# Redesigning an antibody interface with a TIGR03067 protein

The target is a TIGR03067 domain-containing protein from Streptomyces: MSAVGMLAGAAAVAALMSAPAASASPGDDKPVSLLGTWTGERQVISSANGFFEGPVSLQVTEQQDRTFKGLTRYVTSGGVRVEKTVVGAFTPHRSVMAGSNDEGVYTFELVHRDVLEYCYTEHGGDASVTSCGKLVRNHR

The starting antibody Fv, with heavy (H:) and light (L:) chains each numbered sequentially: VH: EVQLVESGGGLVQPGGSLRLSCAASGFTLSDYYMTWVRQAPGKGLEWVSVIFPSGDTYYADSVKGRFTISRHNSKNTLFLQMNSLRAEDTAVYYCARLSSKGRLYVWGQGTTVTVSS VL: DIQMTQSPSSLSASVGDRVTITCRASQSISTNLNWYQQKPGKAPKLLIFAANKLQTGAPSRFSGSGSGTDFTLTISSLQPEDFATYYCQQYNDMPILTFGQGTKLEIK

Predicted structure:
């Protein structure tokens, strides 16, 4: 493949990884709701900061059909709390979703109605960063 | 092009109020941390306040309870409401976009607030 | 709160000189430190982020070093346009940001 690393990055890899067909039943008239707060732990590898782990959350605040908007929150290796807007969308026929923020791209997989798995790759800038985690929805 | 333009500075008496505006263009303001930083005449830079994408707000101790940061998303405009102004609030006020990794890398040109009798 | 102390407060140097400015944090801030240049009448401009990374568009004669509490900004060969005030800024306890008091660099 040519220099399509960003197009073939985490989003392309997730799109090639088959999503479980069980995320939504045939015959459902409405898209799966992602609204709410999803929390968990992430594992990170950074070319600048090495290996580390930490808490991560996704708060989905808006959803229209297969598209959504939310906030991700996490802590850097240096202990800095971060909050970023994220946008995302389902693939048409799978429980695999793509997302992005101003610095990177996400892949998500809805493995259960209240369990998401994700990977994030940061594109551009001064370091290569990849992180993945499992998020569980809080219904409060 | 990404730009920030402050306005609303002026001369005000101690105890008075003033509202600063910061018009953003080239980006959606509510997607970023937005900050106010001030610089008194002949002095260094001082962080004043920040608003997060979530809408959460934080203030320096020196202005807490007197200043309110806010935004109007449809106008893509950041505000700083300054109440109970004191002489030590005299400064050039900059609005700036703060990265999630602590960088202040888009700045306005500043608006001057003078608090004196 | 984290306090940032810059040294020296002012400095005169000649074109071509190597210049070093230091910044000390009152507690460890890892590499969570940025450097800014401010010319008279202008807004600050980011030069160095994450202690040692050069901002896009900043001249390569600027470099940063340090971690923990002690940080250094170096200009390898001073140019006339480098007349300015330089600030360090920590973000270790974000949302609180703290600047050093500044170092005024005057060209002889």
């Amino acid at each position: 493949m040519s220099a399509v690393g960003m197009l073939a990055g985490a989003a392309a890899v997730a799109a090639l990884m088959s999503a479980p067909a069980a995320s939504a039943s045939p015959g459902d008239d409405k898209p799966v709701s992602l609204l709410g707060t999803w929390t968990g732990e992430r594992q990170v590898i950074s070319s600048a900061n090495g290996f580390f782990e930490g808490p991560v959350s996704l708060q989905v605040t808006e959803q229209q059909d297969r598209t959504f908007k939310g906030l991700t929150r996490y802590v850097t290796s240096g202990g800095v709390r971060v909050e970023k807007t994220v946008v995302g969308a389902f693939t048409p026929h799978r429980s695999v979703m793509a997302g992005s923020n101003d610095e990177g791209v996400y892949t998500f997989e809805l493995v259960h109605r209240d369990v998401l798995e994700y990977c994030y790759t940061e594109h551009g800038g001064d370091a290569s960063v990849t992180s993945c985690g499992k998020l569980v929805r809080n219904h409060r | 092009e990404v730009q920030l333009v402050e306005s609303g500075g002026g001369l005000v008496q101690p105890g008075g109020s003033l509202r600063l505006s910061c018009a953003a263009s080239g980006f959606t303001l509510s997607d970023y941390y937005m900050t106010w930083v001030r610089q008194a005449p002949g002095k260094g830079l001082e962080w004043v306040s920040v608003i997060f994408p979530s809408g959460d707000t934080y203030y320096a101790d020196s202005v807490k309870g007197r200043f309110t940061i806010s935004r109007h998303n449809s106008k893509n405009t950041l505000f700083l409401q300054m109440n109970s102004l004191r002489a030590e609030d005299t400064a050039v006020y900059y609005c700036a976009r703060l990265s999630s990794k602590g960088r202040l890398y888009v700045w306005g040109q500043g608006t001057t607030v003078t608090v004196s009798s | 709160d984290i306090q940032m102390t810059q040294s020296p407060s002012s400095l005169s140097a000649s074109v071509g000189d190597r210049v070093t400015i230091t910044c000390r944090a009152s507690q460890s801030i890892s590499t969570n430190l940025n450097w800014y240049q401010q010319k008279p009448g202008k807004a600050p401009k980011l030069l160095i982020f994450a202690a040692n990374k050069l901002q896009t568009g900043a001249p390569s004669r600027f470099s940063g070093s340090g971690s923990g509490t002690d940080f250094t900004l170096t200009i390898s060969s001073l140019q006339p346009e480098d007349f300015a005030t330089y600030y360090c800024q920590q973000y270790n306890d974000m949302p609180i940001l703290t600047f050093g008091q500044g170092t005024k660099l005057e060209i002889k």

Every structure here is computed, and every verdict on binding comes from a predicted interface, not a measurement.

## Variant 1: H:S100T + L:F49R

Under H:S100T + L:F49R, the predicted affinity moves upward. In CDR-H3, threonine rests against the target's V82 and K84, as serine did (target residues carry no prefix). Framework position L:49 still touches D126, but arginine adds a salt bridge that phenylalanine cannot make. That may explain the gain, though neither replacement is tested alone. This becomes the working design.

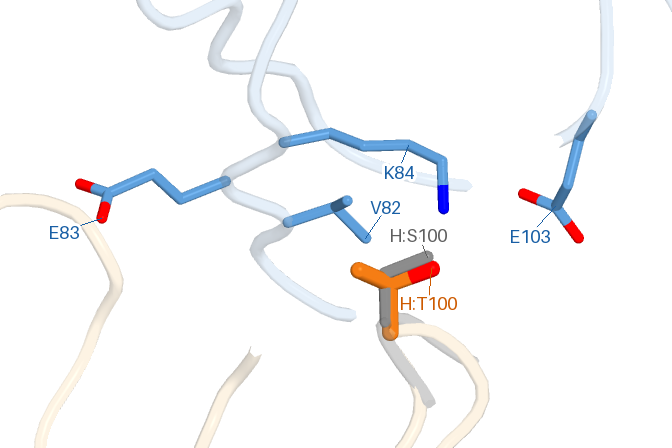
H:S100T near V82, E83 and K84, with the old side chain gray, the new one orange and target residues blue. In every panel, a dashed line is a polar contact in that particular model; the description keeps to bonds found in a majority of the models.

## Variant 2: H:Y33Q + H:P53V

This variant is predicted to bind the target far worse. H:Y33, in CDR-H1, lies against E83 and hydrogen-bonds to its backbone, whereas glutamine only grazes it. Valine in CDR-H2 makes firmer contact with L71 than proline did, but apparently cannot make up for the lost ring and bond. The working design stays.

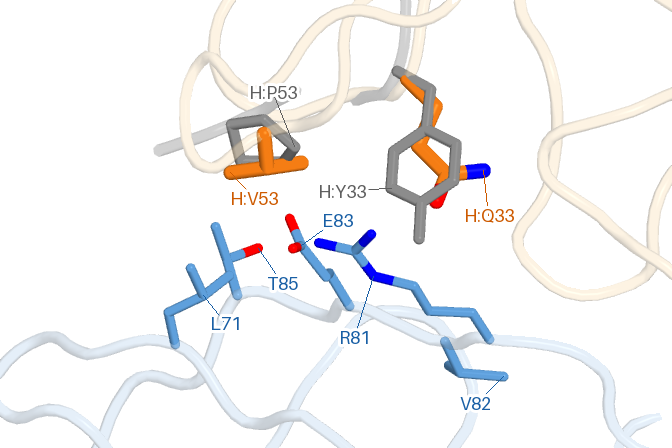
H:Y33Q and H:P53V beside L71, E83 and T85.

## Variant 3: H:Y33N + H:T100I + H:R103Y

Of the working design and this variant, the better predicted binder is the working design, by a wide margin. The variant has no reliable placement, so only the old contacts offer clues. Asparagine may be too short to reach E83, isoleucine adds bulk beside V82 and K84, and tyrosine lacks the charge for the salt bridge between H:R103, in CDR-H3, and D126.

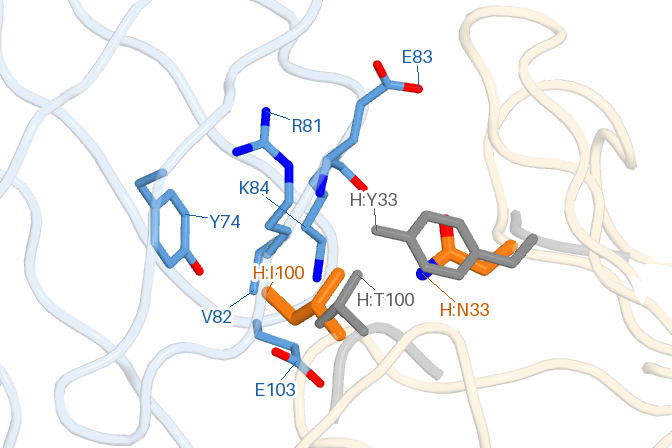
H:T100I and H:Y33N with V82, E83 and K84.

## Variant 4: H:Y33K + H:P53H + L:N32T

Our model suggests that this trio severely hinders recognition, leaving the binding position uncertain. Lysine might seem a natural partner for acidic E83, but tyrosine's bond is to the backbone, and a flexible chain is a poor copy of a flat ring. H:P53 and the CDR-L1 residue L:N32 only brush the target in the working design, which is kept.

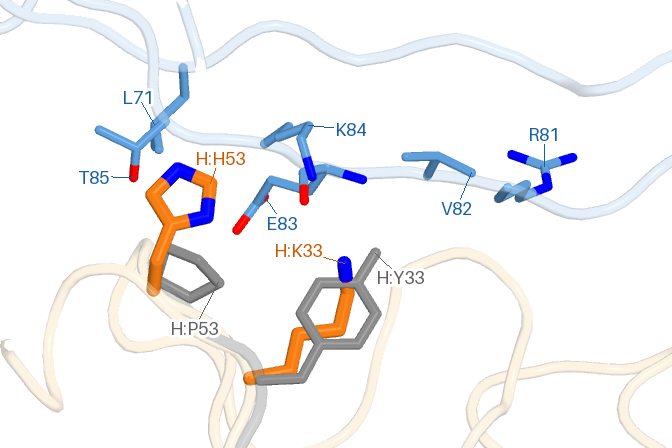
H:Y33K and H:P53H laid onto the earlier design's pose, near L71, E83 and T85.

## Variant 5: H:S54L + L:Y91W

Against the working design, this pair is predicted to leave a much poorer binder, with no dependable pose, and it is dropped. H:S54, in CDR-H2, hydrogen-bonds to E83 through both its backbone and its side chain, and leucine has no hydroxyl to offer. Tryptophan also enlarges a CDR-L3 residue that only skims V80, so the cause remains open.

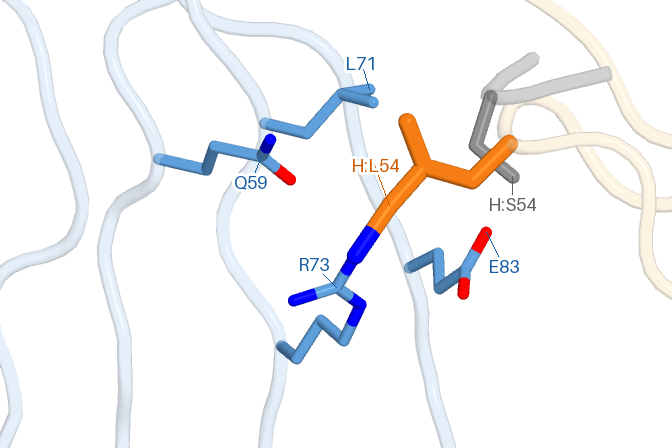
H:S54L alongside L71, R73 and E83.

## Variant 6: L:R49F + L:M94W

Under L:R49F + L:M94W, the modelled affinity falls steeply, and the complex cannot be placed with confidence. Phenylalanine gives up the charge that pairs with D126. In CDR-L3, flexible methionine sits against V80, where a rigid tryptophan may not fit. Neither replacement is kept.

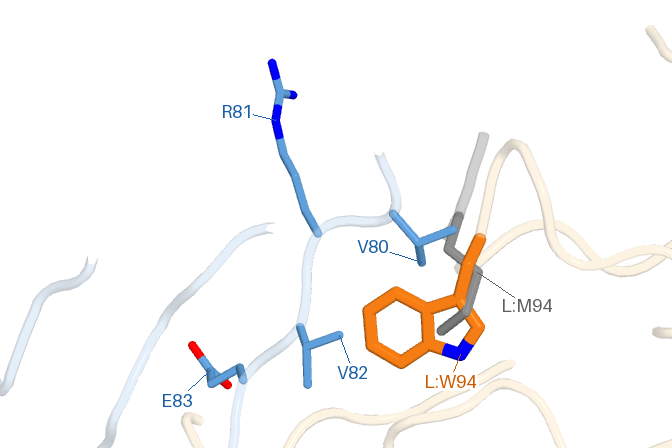
L:M94W next to V80, R81 and V82.

## Variant 7: H:F52L + L:N32P + L:R49F

This variant is predicted to bind the target better, and it becomes the working design. Leucine in CDR-H2 keeps phenylalanine's contact with E83, L:P32 makes no lasting contact, and L:F49 touches D126 without a salt bridge. That bridge is evidently dispensable, which turns suspicion in variant 6 toward tryptophan.

Elsewhere, H:P53 settles against E83, H:Y32 meets D102, and H:D31 trades a salt bridge with K69 for a hydrogen bond to T85, while L:K53 leaves D126. The smaller leucine may let the heavy chain sit more snugly, though it is not tested alone.

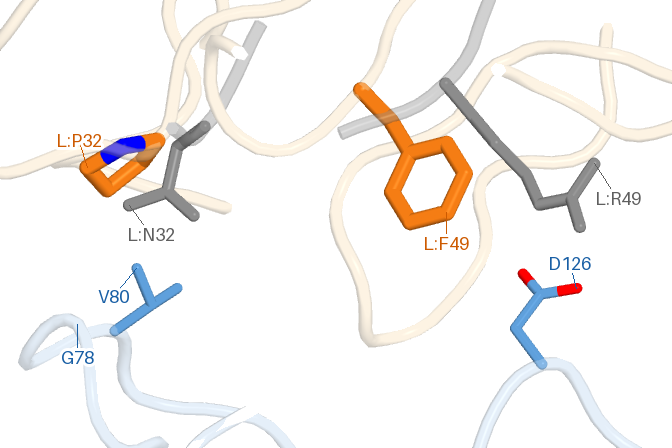
L:R49F and L:N32P with G78, V80 and D126.

## Variant 8: H:D31I + H:Y33K + H:L52R

Between this variant and the working design, the prediction strongly favors the working design. The variant finds no trustworthy pose. Isoleucine cannot make aspartate's side-chain hydrogen bonds near T85, and both the tyrosine and the leucine against E83 give way to long, positive side chains. Opposite charge seems insufficient to replace a close fit here.

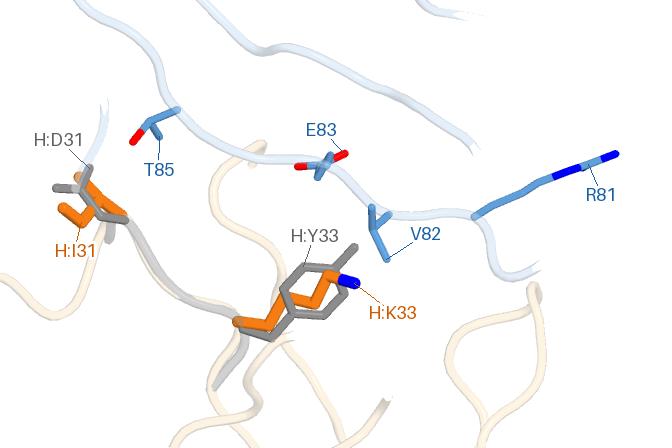
H:Y33K and H:D31I laid onto the earlier design's pose, beside V82, E83 and T85.

## Variant 9: H:T100S + H:Y105D + L:P32N

Our model suggests that these replacements enhance recognition, and all three enter the working design. L:N32 hydrogen-bonds to the backbone of G78 and touches V80, plausibly helping where proline offered nothing. H:S100 keeps K84 but lets go of V82. An unfavorable approach between the negative H:D56 and E83 also disappears. Neither tyrosine nor aspartate at H:105, in CDR-H3, steadily touches the target, so contacts do not explain any part it plays.

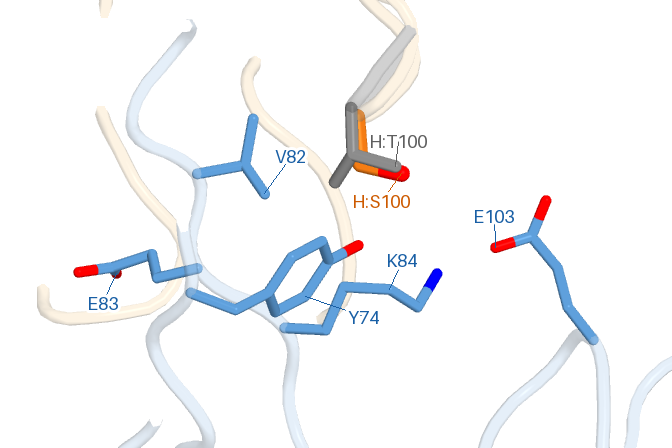
H:T100S near V82, K84 and E103.

## Variant 10: H:P53Y + H:S54H + L:N32Y

Compared with the working design, this variant is expected to be a far poorer binder, and it is set aside. Its pose is unresolved. Bulky rings replace three compact residues: the proline against E83, the serine bonded to it, and the asparagine bonded to G78. Crowding and lost hydrogen bonds are both reasonable guesses.

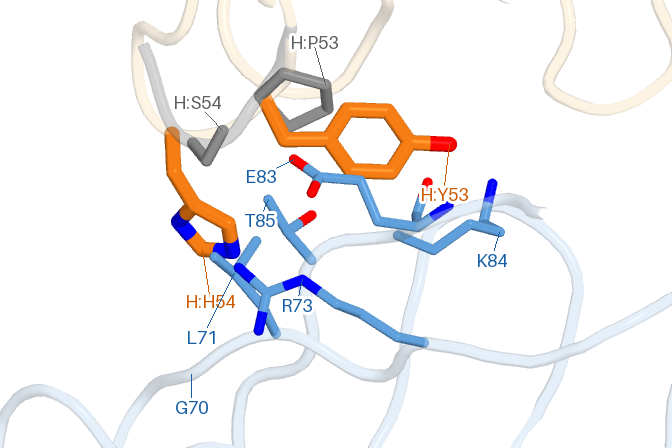
H:P53Y and H:S54H laid onto the earlier design's pose, near L71, E83 and T85.

## Variant 11: H:Y33R + H:S54E + H:R103G

With these replacements, the computed affinity drops sharply, and no convincing pose emerges. Arginine displaces the tyrosine on E83, glutamate brings a like charge where serine bonded to that residue, and glycine removes the side chain that reached D126. Any could be costly, and none is carried forward.

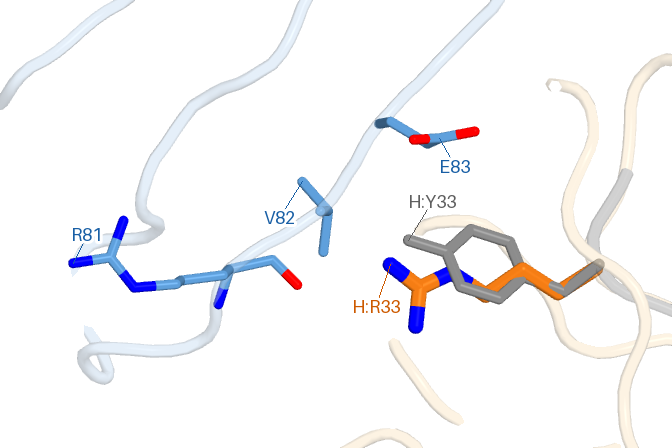
H:Y33R laid onto the earlier design's pose, with R81, V82 and E83.

## Variant 12: H:L52G + H:P53V + L:M94Y

This variant is modelled as binding much worse, without a settled position on the target. Losing leucine and proline strips away two contacts with E83 and probably loosens CDR-H2. Tyrosine, like tryptophan earlier, may be too rigid for the spot where L:M94 now touches both V80 and V82. The working design stands.

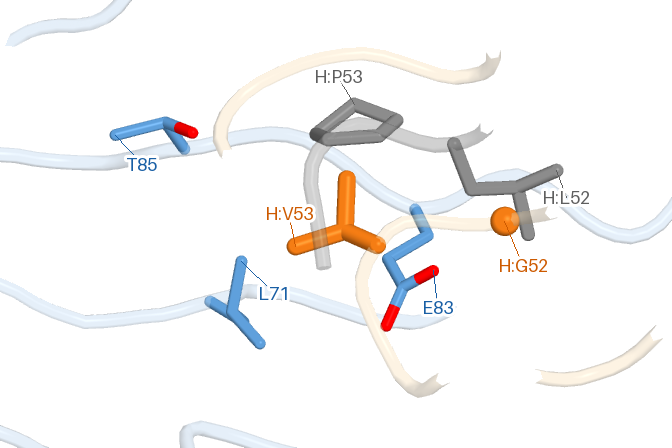
H:L52G and H:P53V beside L71, E83 and T85.

## Variant 13: H:Y33S + H:P53V + L:Y91M

Of the two, the working design is predicted to bind far better than this variant. Serine retains a hydroxyl but loses steady contact with the target, suggesting that tyrosine's reach and ring matter. Valine touches L71 in place of proline's E83. L:M91 preserves the contact with V80, so the heavy-chain replacements are the likelier cause.

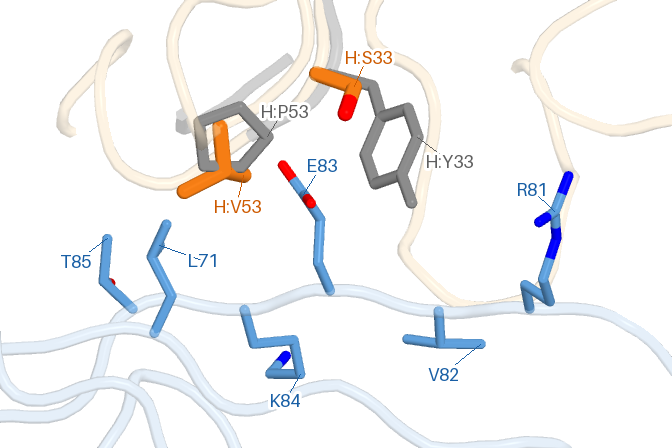
H:Y33S and H:P53V with L71, V82 and E83.

## Variant 14: H:L52F + L:N32D

Our model suggests that this pair greatly hinders recognition, and it is not adopted. Aspartate lacks asparagine's amide donor, loses the bond to the G78 backbone and hardly reaches V80. Phenylalanine still meets E83, but H:P53 no longer does, and the hydrogen bonds from H:D31 to T85 and H:Y32 to D102 vanish. This roughly undoes the heavy-chain gains of variant 7, supporting the idea that leucine fits better, although aspartate may contribute to the fall.

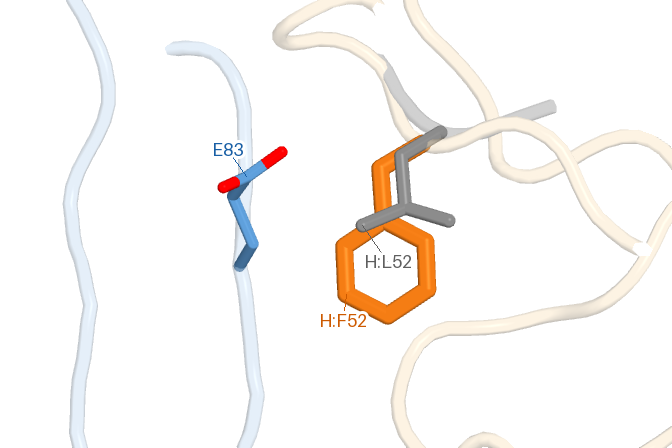
H:L52F next to E83.

## Variant 15: H:Y33Q + H:P53V + L:S30R

Against the working design, this combination is predicted to leave a much weaker binder. In CDR-L1, arginine turns serine's glancing contact with G78 into a hydrogen bond to its backbone. But glutamine loses hold of E83, valine shifts to L71, and H:D56 again comes close to the like-charged E83. One new bond apparently cannot offset those changes, and the working design stays.

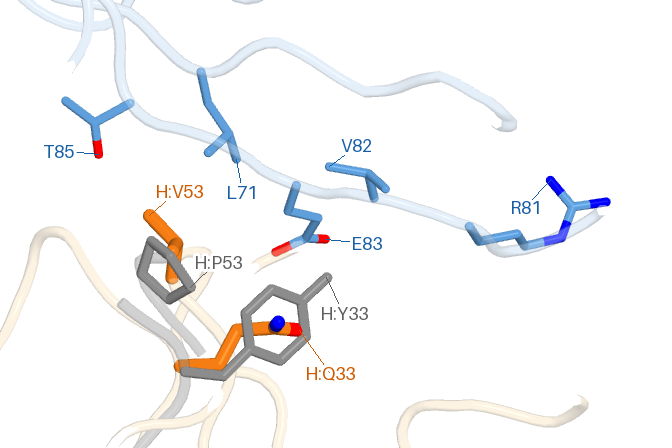
H:Y33Q and H:P53V near L71, E83 and T85.

## What the predictions favor

The best design is variant 9: VH: EVQLVESGGGLVQPGGSLRLSCAASGFTLSDYYMTWVRQAPGKGLEWVSVILPSGDTYYADSVKGRFTISRHNSKNTLFLQMNSLRAEDTAVYYCARLSSKGRLDVWGQGTTVTVSS VL: DIQMTQSPSSLSASVGDRVTITCRASQSISTNLNWYQQKPGKAPKLLIFAANKLQTGAPSRFSGSGSGTDFTLTISSLQPEDFATYYCQQYNDMPILTFGQGTKLEIK

It has a confidently modelled interface and is predicted to bind far better than the start. After the reversions, only H:F52L + H:Y105D remain.

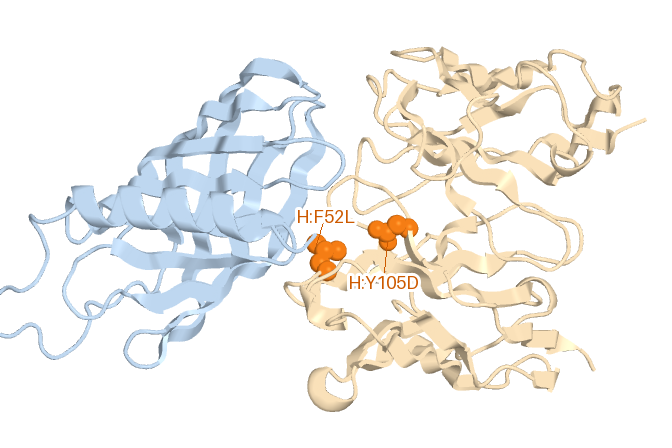
The final complex, with the target pale blue, the binder pale orange and side chains that differ from the start as orange spheres.

The predictions favor a close fit along the target strand from V80 to T85, centered on E83. That residue suits a tyrosine at H:33, a medium hydrophobic side chain at H:52, a proline at H:53 and a small hydrogen-bonding serine at H:54. Every variant replacing H:Y33, H:P53 or H:S54 fares far worse in the model, though always with other replacements alongside.

Around this center, H:D31 and H:Y32 supply hydrogen bonds to T85 and D102, and serine or threonine fits at H:100 beside K84. Positive side chains suit the nearby acidic residues, with H:K101 pairing with E103 and E122, and H:R103 with D126. In the light chain, the best design uses a neutral amide at L:32 for the G78 backbone, and L:Y91 and a flexible L:M94 to cover V80. L:49 needs no charge.

The predictions argue against trading the close contacts on E83 for positive charge, bringing acidic side chains near it, and adding bulky rings at H:53, H:54 or L:94.